# Reading a nanobody interface with a DUF4367 protein

Target, a DUF4367 domain-containing protein from Bacillales: MRSHLLCIISALTLGLSTAPAYAAQEDKPQPLEEIYPQLGYKPVEEAVREFEEHTKEDLKLPTRLPPIPFTHIFGRFYEDKQYGINDGLSIEYINEDLGENHFNIDIRPLKNKIKLRNKGGQKIYRLQNGEEAIYIVDRNHTLLVFEKDHWQYMLGVSKRIADRVPPEMLVSIANSTILD

Starting nanobody: QVQLVESGGGLVQPGGSLRLSCVASGFEDNEYSPYAMGWFRQAPGKEREGLSRIFSIRPVLTSYSDSVKGRFTISRDNAKNTVYLQMNSLKPEDTAVYYCARNDEFTITKWDFDYWGQGTQVTVSS

The two are predicted to dock like this:
């Protein structure tokens, strides 16, 4: 007697409010290609062009990446029209399947750089051009902050992958913005 | 230890305005620490609704529920470790407990916040 199966099918079609069975299907995350554009992200090349047009300065991006797999890259230019102090470019390297594989590059015009007032918990590295890079470990991240040309760069990864992205790797990535 | 404290709630007439504040303390951030702050609300018998987010070091990234878009604005004062929610053109359906929350992650797809304030009541009634 198949009345149980037919009743379940009929109940599911009539009872859209029966969340348990429907909830399992609704836990499926949206594709990154849908989420990021809704938040103003776009292909990196477009975001960089907008940022360069706004600032009237050429930007050099790293040519090296962390040695971990990524599935997506997005960029976002933000223009602070009201105060002009928070203009910036954010570039995100993401893995849809390995959430800890996230690499961020945040860039600000030097005139609007963030100054470090509390110098505890940092380590200084020298870049190939002689400039300093500040290595910081905070609650959940490892970060490398440096200045080059007209820009302050911040490179960041999760502490969950810091063993695969040691500070020397971040320094190598930073040096790839300095050289051709 | 770590604490988020909301203030600025209260009773207001429809069409009125309120400004909520969220003061963060005990997190021991440096000026480069990446984190997000968000505003949420929960009305009686409803699920908690995410309203907006703002990030510490990267460009302002906001999203708003359709019911508050154009009326609510998130902002930040880093010198005071304070995040604000400016609420204009308030409606009775905005009545809820409003929560400040914090997440120490980079990703913009994460709305699962680690730290929460105690909440502040907003009541919109004539």
């Amino acid at each position: 007697m198949r009345s149980h199966l037919l009743c379940i099918i009929s109940a599911l079609t009539l009872g859209l409010s029966t969340a348990p069975a429907y909830a399992a299907q609704e836990d499926k995350p949206q594709p990154l290609e849908e989420i990021y554009p809704q938040l103003g992200y776009k292909p990196v090349e477009e975001a960089v062009r907008e940022f360069e047009e706004h600032t009237k300065e050429d930007l050099k991006l790293p040519t090296r990446l962390p040695p971990i797999p990524f599935t997506h890259i997005f960029g976002r230019f933000y223009e602070d029209k009201q105060y002009g102090i928070n203009d910036g470019l954010s570039i995100e390297y993401i893995n849809e399947d390995l959430g800890e594989n996230h690499f961020n590059i945040d860039i600000r015009p030097l005139k609007n750089k963030i100054k470090l007032r509390n110098k505890g918990g940092q380590k200084i590295y020298r870049l190939q051009n002689g400039e300093e890079a500040i290595y910081i470990v905070d609650r959940n991240h490892t970060l490398l902050v440096f200045e080059k040309d007209h820009w302050q760069y911040m490179l960041g990864v999760s502490k969950r992958i810091a063993d695969r992205v040691p500070p020397e790797m971040l320094v190598s990535i930073a040096n790839s913005t300095i050289l051709d | 230890q770590v604490q988020l404290v909301e203030s600025g709630g209260g009773l207001v007439q429809p069409g009125g305005s309120l400004r909520l504040s969220c003061v963060a303390s005990g997190f021991e951030d440096n000026e480069y620490s990446p984190y997000a702050m968000g505003w949420f609300r929960q009305a009686p018998g409803k699920e908690r609704e995410g309203l907006s987010r703002i990030f510490s070091i990267r460009p302002v990234l906001t999203s708003y529920s359709d019911s508050v878009k154009g009326r609510f604005t998130i902002s930040r004062d880093n010198a005071k470790n304070t995040v604000y929610l400016q609420m204009n053109s308030l409606k009775p359906e905005d009545t809820a407990v409003y929560y400040c929350a914090r997440n120490d992650e980079f990703t913009i797809t994460k709305w699962d916040f680690d730290y929460w304030g105690q909440g502040t009541q907003v009541t919109v009634s004539s």

The site spans target strands bearing both polar residues (Arg76, Glu92, Asn104, Asp106) and hydrophobic ones (Ile136, Leu143, Met154). The target also offers a helical patch of Leu32, Ile35, Tyr36 and Leu39, and loops carrying Ile114, Leu116 and Arg139.

All structures and outcomes here are computed predictions, with no affinity measurements behind them. Numbering is sequential along each chain, not an antibody scheme. Every substitution is in the binder, and each mutant is built from and compared with the running best, initially the starting nanobody.

## E31Y

Q: Glu31 in CDR1 rests against target Ile114 and Leu116, and meets Arg117 with both a salt bridge and a hydrogen bond to its backbone. What does tyrosine do here?

A: E31Y is predicted to be deleterious. No reliable bound structure emerges, but removing the charge that pairs with the arginine is a plausible cause.

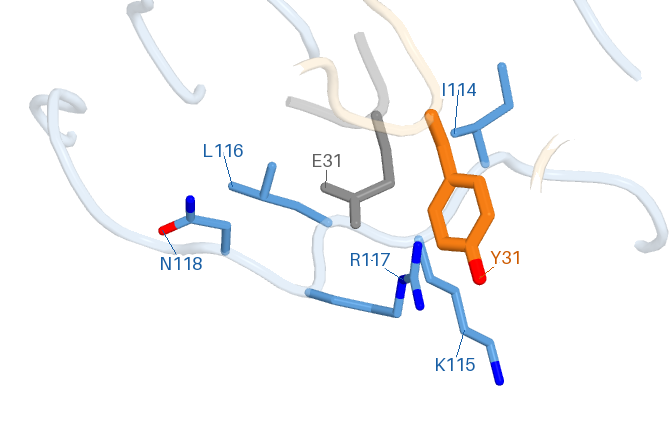
E31Y is overlaid on the earlier pose, with the old side chain gray, the new one orange and target Ile114, Leu116 and Arg117 blue. Only one of the repeated predictions is pictured each time, with dashes for its possible hydrogen bonds; a bond that most other predictions lack is treated as absent in the text.

## F27Q, Y32L and T109V

Q: In CDR1, Phe27 grazes target Arg139, while Tyr32 contacts target Ile114, Leu116, Ile136, Val145 and Met154 and hydrogen-bonds to the Ile114 backbone. Thr109 in CDR3 meets the helical patch. How does replacing all three fare?

A: The predicted loss is large, and the binder's placement becomes uncertain. Leucine may cover the hydrophobic surface less well than tyrosine, though this mutant cannot separate the substitutions.

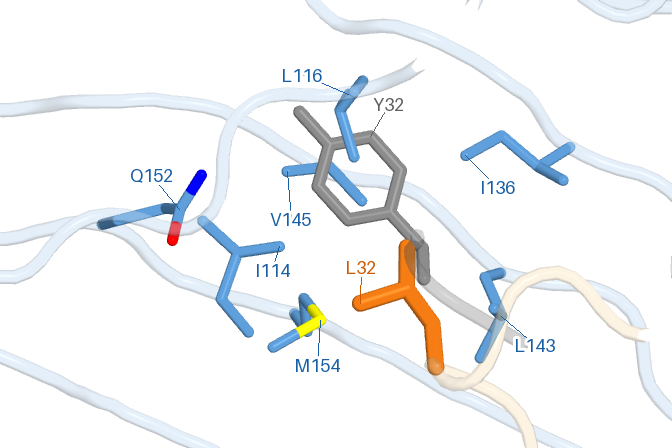
Y32L is shown among target Ile114, Leu116, Ile136 and Met154.

## D104Q

Q: Asp104 in CDR3 forms a salt bridge with target Arg139, touches Asn140 and makes a backbone hydrogen bond to His141. What follows from an uncharged glutamine?

A: D104Q is predicted to be neutral and is not kept. The glutamine only brushes those residues, while binder Arg58 gains contact with target Asp106. The salt bridge may contribute little overall.

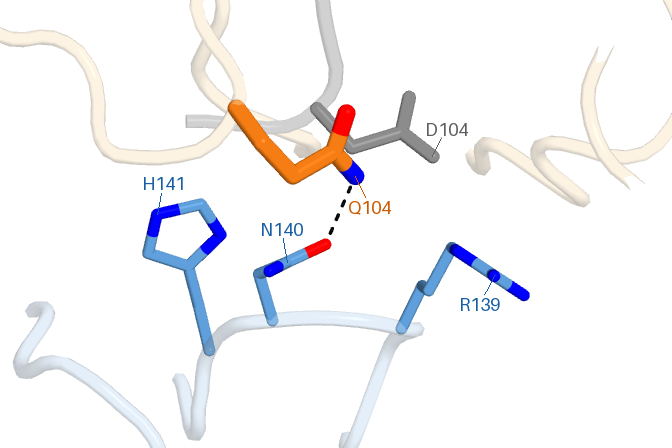
D104Q appears beside target Arg139, Asn140 and His141.

## S33Y, V60I and I108R

Q: Ser33 in CDR1 skims target Asp138 and Leu143, Val60 in CDR2 meets target Arg76 and Tyr78, and Ile108 in CDR3 lies against target Tyr36, Leu39 and Tyr41. What if all three grow?

A: This mutant is predicted to destabilize the complex severely and yields no dependable pose. Crowding by tyrosine, or arginine's charge on a hydrophobic patch, could be responsible.

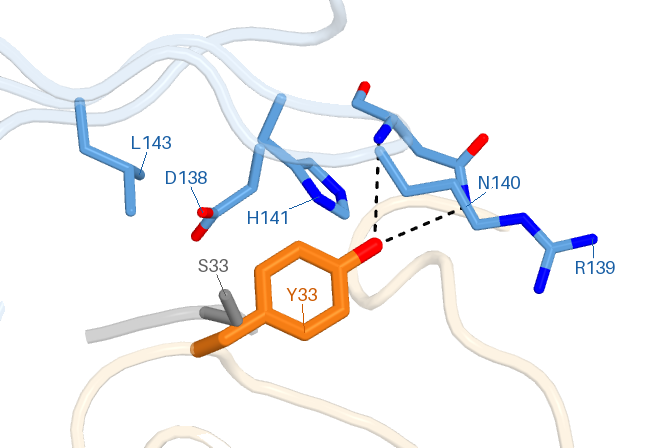
S33Y is drawn with target Asp138, His141 and Leu143.

## P34S, F106Q and I108W

Q: Pro34 in CDR1 touches target His141 and Leu143. In CDR3, Phe106 covers target His102, Asn104, His141, Gly156 and Val157, and binder Ile108 meets the helical patch. What comes of serine, glutamine and tryptophan?

A: A large predicted loss follows, with no trustworthy structure to inspect. Two nonpolar side chains become polar and a third becomes bulkier, any of which might disturb packing.

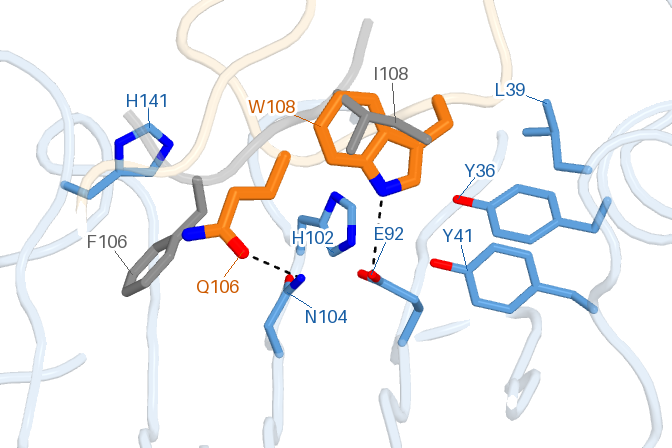
F106Q and I108W are shown with target Tyr36, Tyr41, His102 and Asn104.

## F106W

Q: Binder Phe106 lies across the target's strands at His102, Asn104 and Gly156. How does tryptophan compare?

A: F106W is predicted to stabilize the complex and joins the running best. The indole keeps most of the old contacts, reaches target Leu143 and hydrogen-bonds to target Asn104. A broad ring with a hydrogen-bond donor probably suits this partly polar surface.

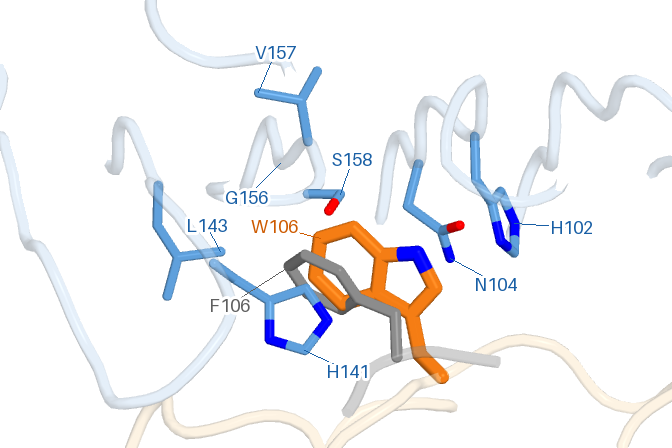
F106W appears among target His102, Asn104, His141 and Leu143.

## Y32N, P34E and W106N

Q: Binder Tyr32 covers the hydrophobic surface around target Ile136, while binder Pro34 and Trp106 both touch target His141 and Leu143. What happens with asparagines at 32 and 106 and glutamate at 34?

A: The combination is predicted to be strongly deleterious, and its binding mode is unresolved. Both aromatic side chains are gone, and the glutamate may be repelled by target Asp106 or Asp138.

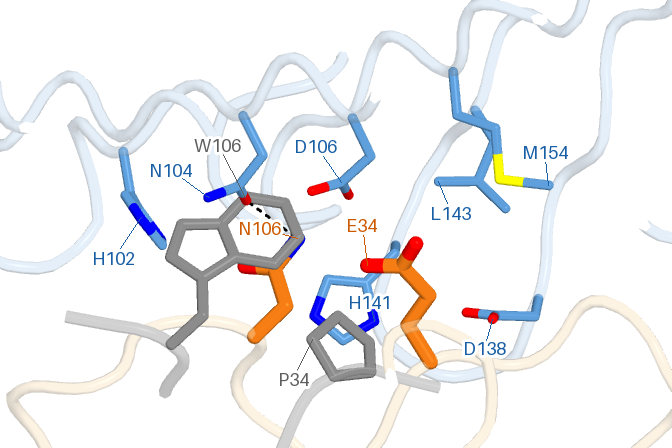
W106N and P34E are drawn with target Asn104, Asp106, Asp138 and His141.

## V60G

Q: Val60 in CDR2 now touches target Tyr78 and Asn86, and its backbone hydrogen-bonds to target Arg76. What does removing the side chain do?

A: V60G brings a predicted gain and is carried forward. The backbone bond survives, and binder Arg58 gains packing against target Glu92 and a hydrogen bond to target Asn104, although binder Trp106 loses some contacts. Glycine's flexibility may let CDR2 settle more comfortably.

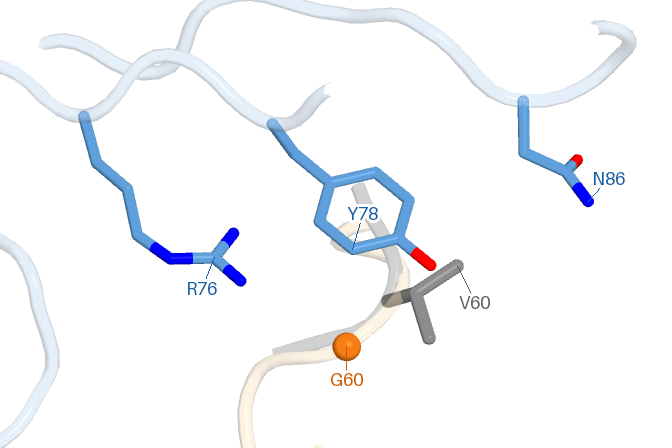
V60G is shown beside target Arg76, Tyr78 and Asn86.

## Y32M, P59T and I108K

Q: Binder Tyr32 hydrogen-bonds to the backbone of target Ile114. Pro59 in CDR2 bonds through its own backbone to target Arg76, and binder Ile108 meets the helical patch. How do methionine, threonine and lysine fare?

A: Together they are predicted to destabilize the complex. Much of the packing remains, and the lysine forms a salt bridge with target Glu92, but both hydrogen bonds disappear. The new charge pair apparently cannot offset what is lost.

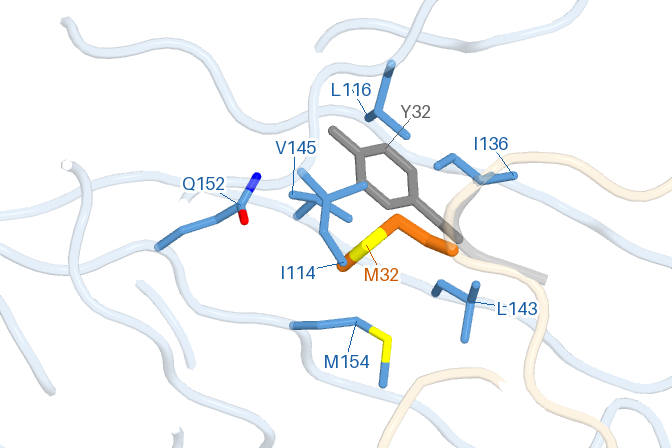
Y32M appears among target Ile114, Leu116, Val145 and Met154.

## D104E

Q: Binder Asp104 pairs with target Arg139 and touches Asn140. Does the length of the acid matter?

A: D104E is predicted to be neutral, so aspartate stays. Glutamate preserves the salt bridge and hydrogen-bonds to target Asn140, while binder Arg58 loses a salt bridge with target Asp106. Alongside D104Q, this suggests a tolerant position.

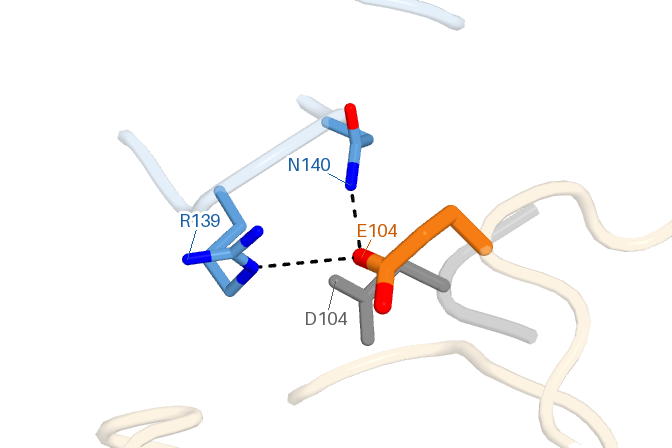
D104E is drawn beside target Arg139 and Asn140.

## I57Y

Q: Ile57 in CDR2 sits against target Asp106, Ile114 and Met154. What is the effect of an aromatic ring here?

A: I57Y gives a large predicted loss. Tyrosine touches the same residues, but binder Asn30 leaves target Leu116 and binder Tyr32 loses its hydrogen bond to target Ile114. The extra bulk may displace CDR1.

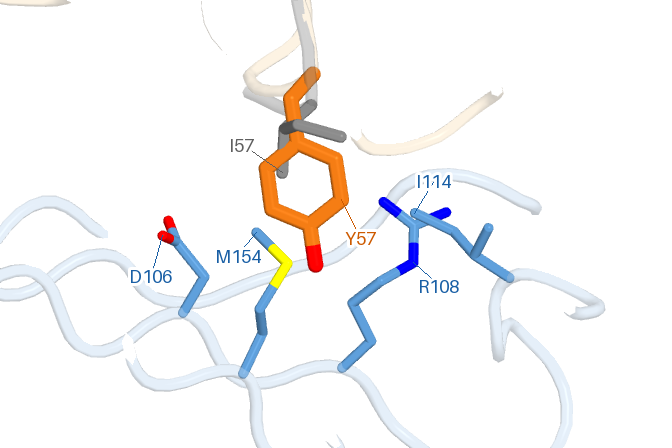
I57Y is shown with target Asp106, Arg108, Ile114 and Met154.

## E31V

Q: Binder Glu31 still touches target Ile114 and pairs with Arg117. How does a small hydrophobic residue do in its place?

A: E31V is predicted to be strongly deleterious. Valine keeps only the contact with target Ile114, and packing shifts elsewhere. Since tyrosine also brings a predicted loss, the acid's hold on target Arg117 probably matters in this pose.

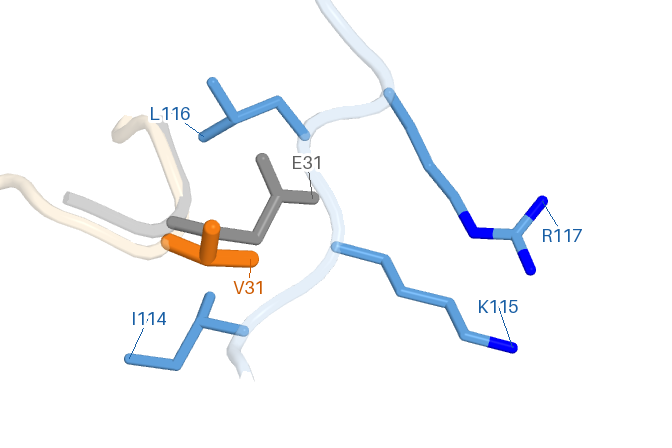
E31V appears beside target Ile114, Leu116 and Arg117.

## Y32N, G60A and L61W

Q: Binder Tyr32 lies against target Leu116 and Ile136. In CDR2, the Gly60 backbone bonds to target Arg76, and binder Leu61 contacts target Leu39, Tyr41 and Arg76. What results from changing all three?

A: The complex is predicted to be greatly destabilized, leaving no credible pose. Losing the tyrosine ring is one suspect, though a stiffer or bulkier CDR2 could contribute.

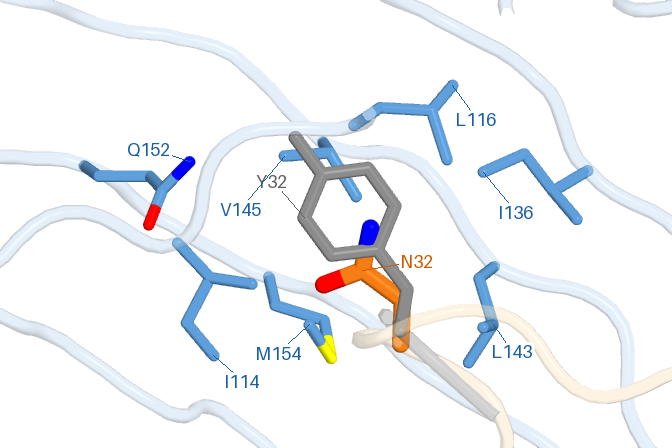
Y32N is overlaid on the earlier pose among target Ile114, Leu116 and Ile136.

## P34R, P59G and D104E

Q: Binder Pro34 touches target Asp138, His141 and Leu143, binder Pro59 meets target Arg76, Tyr78 and Asn86, and binder Asp104 pairs with target Arg139. What if both prolines go and the acid lengthens?

A: This mutant is predicted to be beneficial, and all three substitutions are kept. The arginine forms a salt bridge with target Asp106 and lies along His141, Leu143 and Gly156. The glycine hardly reaches target Tyr78, while the glutamate holds target Arg139 and hydrogen-bonds to Asn140.

CDR1 contacts also shift, losing hydrogen bonds to the backbones of target Ile114 and Arg117. With D104E neutral alone, the new charge pair or a more flexible CDR2 seems the likelier cause, but neither is isolated.

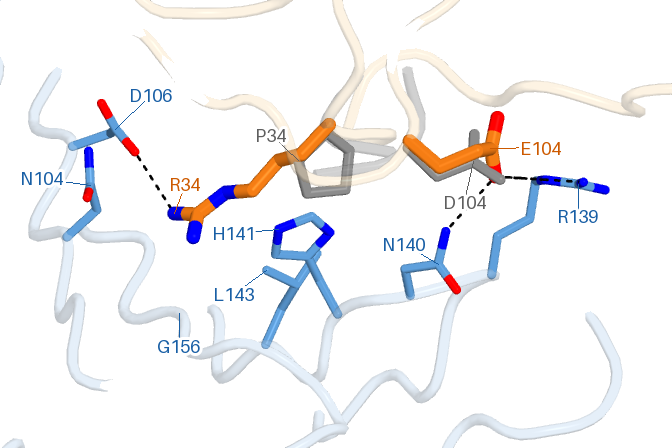
P34R and D104E are drawn with target Asp106, Arg139, Asn140 and His141.

## Y32L

Q: Binder Tyr32 now rests on target Leu116, Ile136, Asp138 and Leu143, without its earlier hydrogen bond. What does leucine alone do?

A: The predicted loss is large, and no convincing bound arrangement is found. Hydrophobicity alone seems insufficient, so the tyrosine's reach and flat shape probably matter.

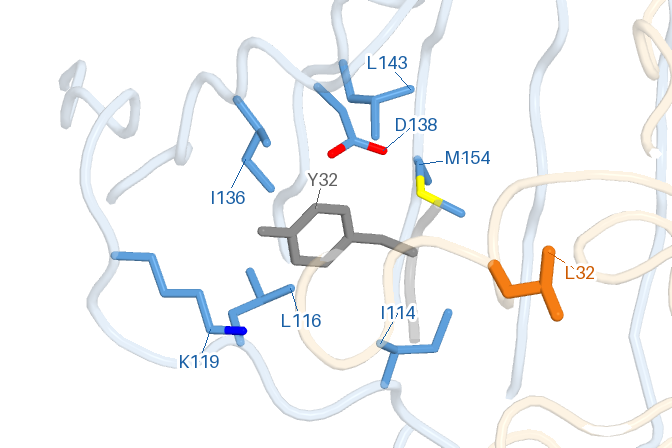
Y32L is overlaid on the earlier pose among target Leu116, Ile136, Asp138 and Leu143.

## F27E, I57H and L61W

Q: Binder Phe27 just reaches target Arg139, binder Ile57 contacts target Asp106 and Met154, and binder Leu61 meets target Leu39 and Arg76. How do an acid and two rings fare?

A: They are predicted to be highly deleterious, with a pose too uncertain to explain why. Crowding in CDR2 would fit the earlier mutants containing I57Y or L61W.

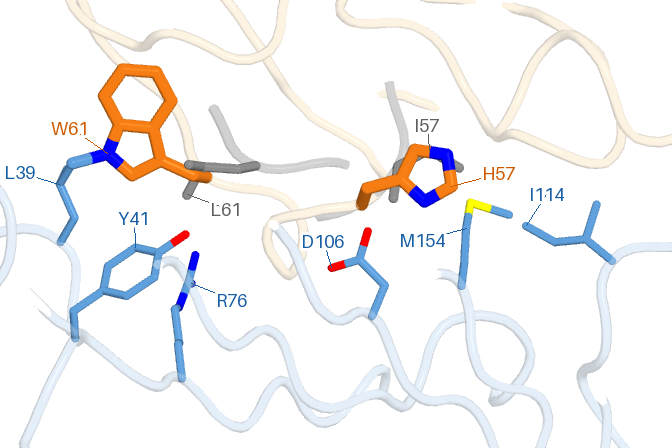
L61W and I57H are shown with target Leu39, Arg76, Asp106 and Met154.

## What this target wants from a binder

The overall best carries P34R, P59G, V60G, D104E and F106W. It shows a large predicted gain over the start, with a confidently modelled interface.

Its sequence: QVQLVESGGGLVQPGGSLRLSCVASGFEDNEYSRYAMGWFRQAPGKEREGLSRIFSIRGGLTSYSDSVKGRFTISRDNAKNTVYLQMNSLKPEDTAVYYCARNEEWTITKWDFDYWGQGTQVTVSS

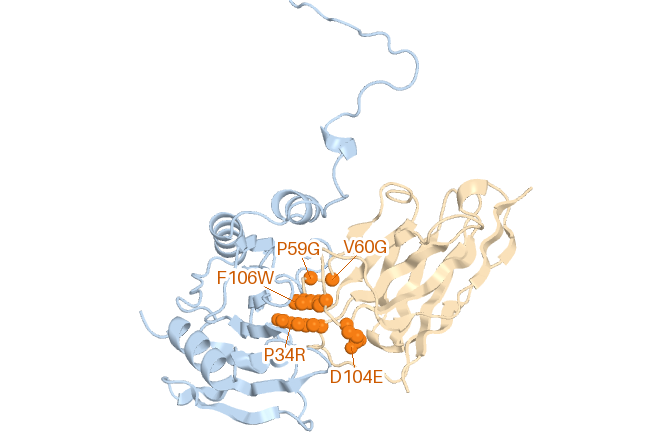
The final complex has the target in pale blue, the binder in pale orange and the substituted side chains as orange spheres.

In CDR1, the predictions favor tyrosine at 32 against the target's hydrophobic surface, as every mutant replacing it fares worse. They also favor glutamate at 31, although its salt bridge to target Arg117 is absent from the final model. Arginine at 34 complements target Asp106, with support only from a combined mutant.

In CDR2, they favor isoleucine at 57 and glycine at 60, and perhaps at 59, around an Arg58 that pairs with target Glu92. In CDR3, they favor tryptophan at 106 against target Asn104, while position 104 accepts aspartate, glutamate or glutamine. Binder Ile108 and Thr109 cover the helical patch, though neither is changed alone.

The predictions argue against removing the binder's ring at 32, replacing its acid at 31 with a hydrophobic residue, or putting a ring at 57. Less certainly, because the substitutions come in groups, they discourage tryptophan at 61, small polar residues at 106, and charged or bulky ones at 108.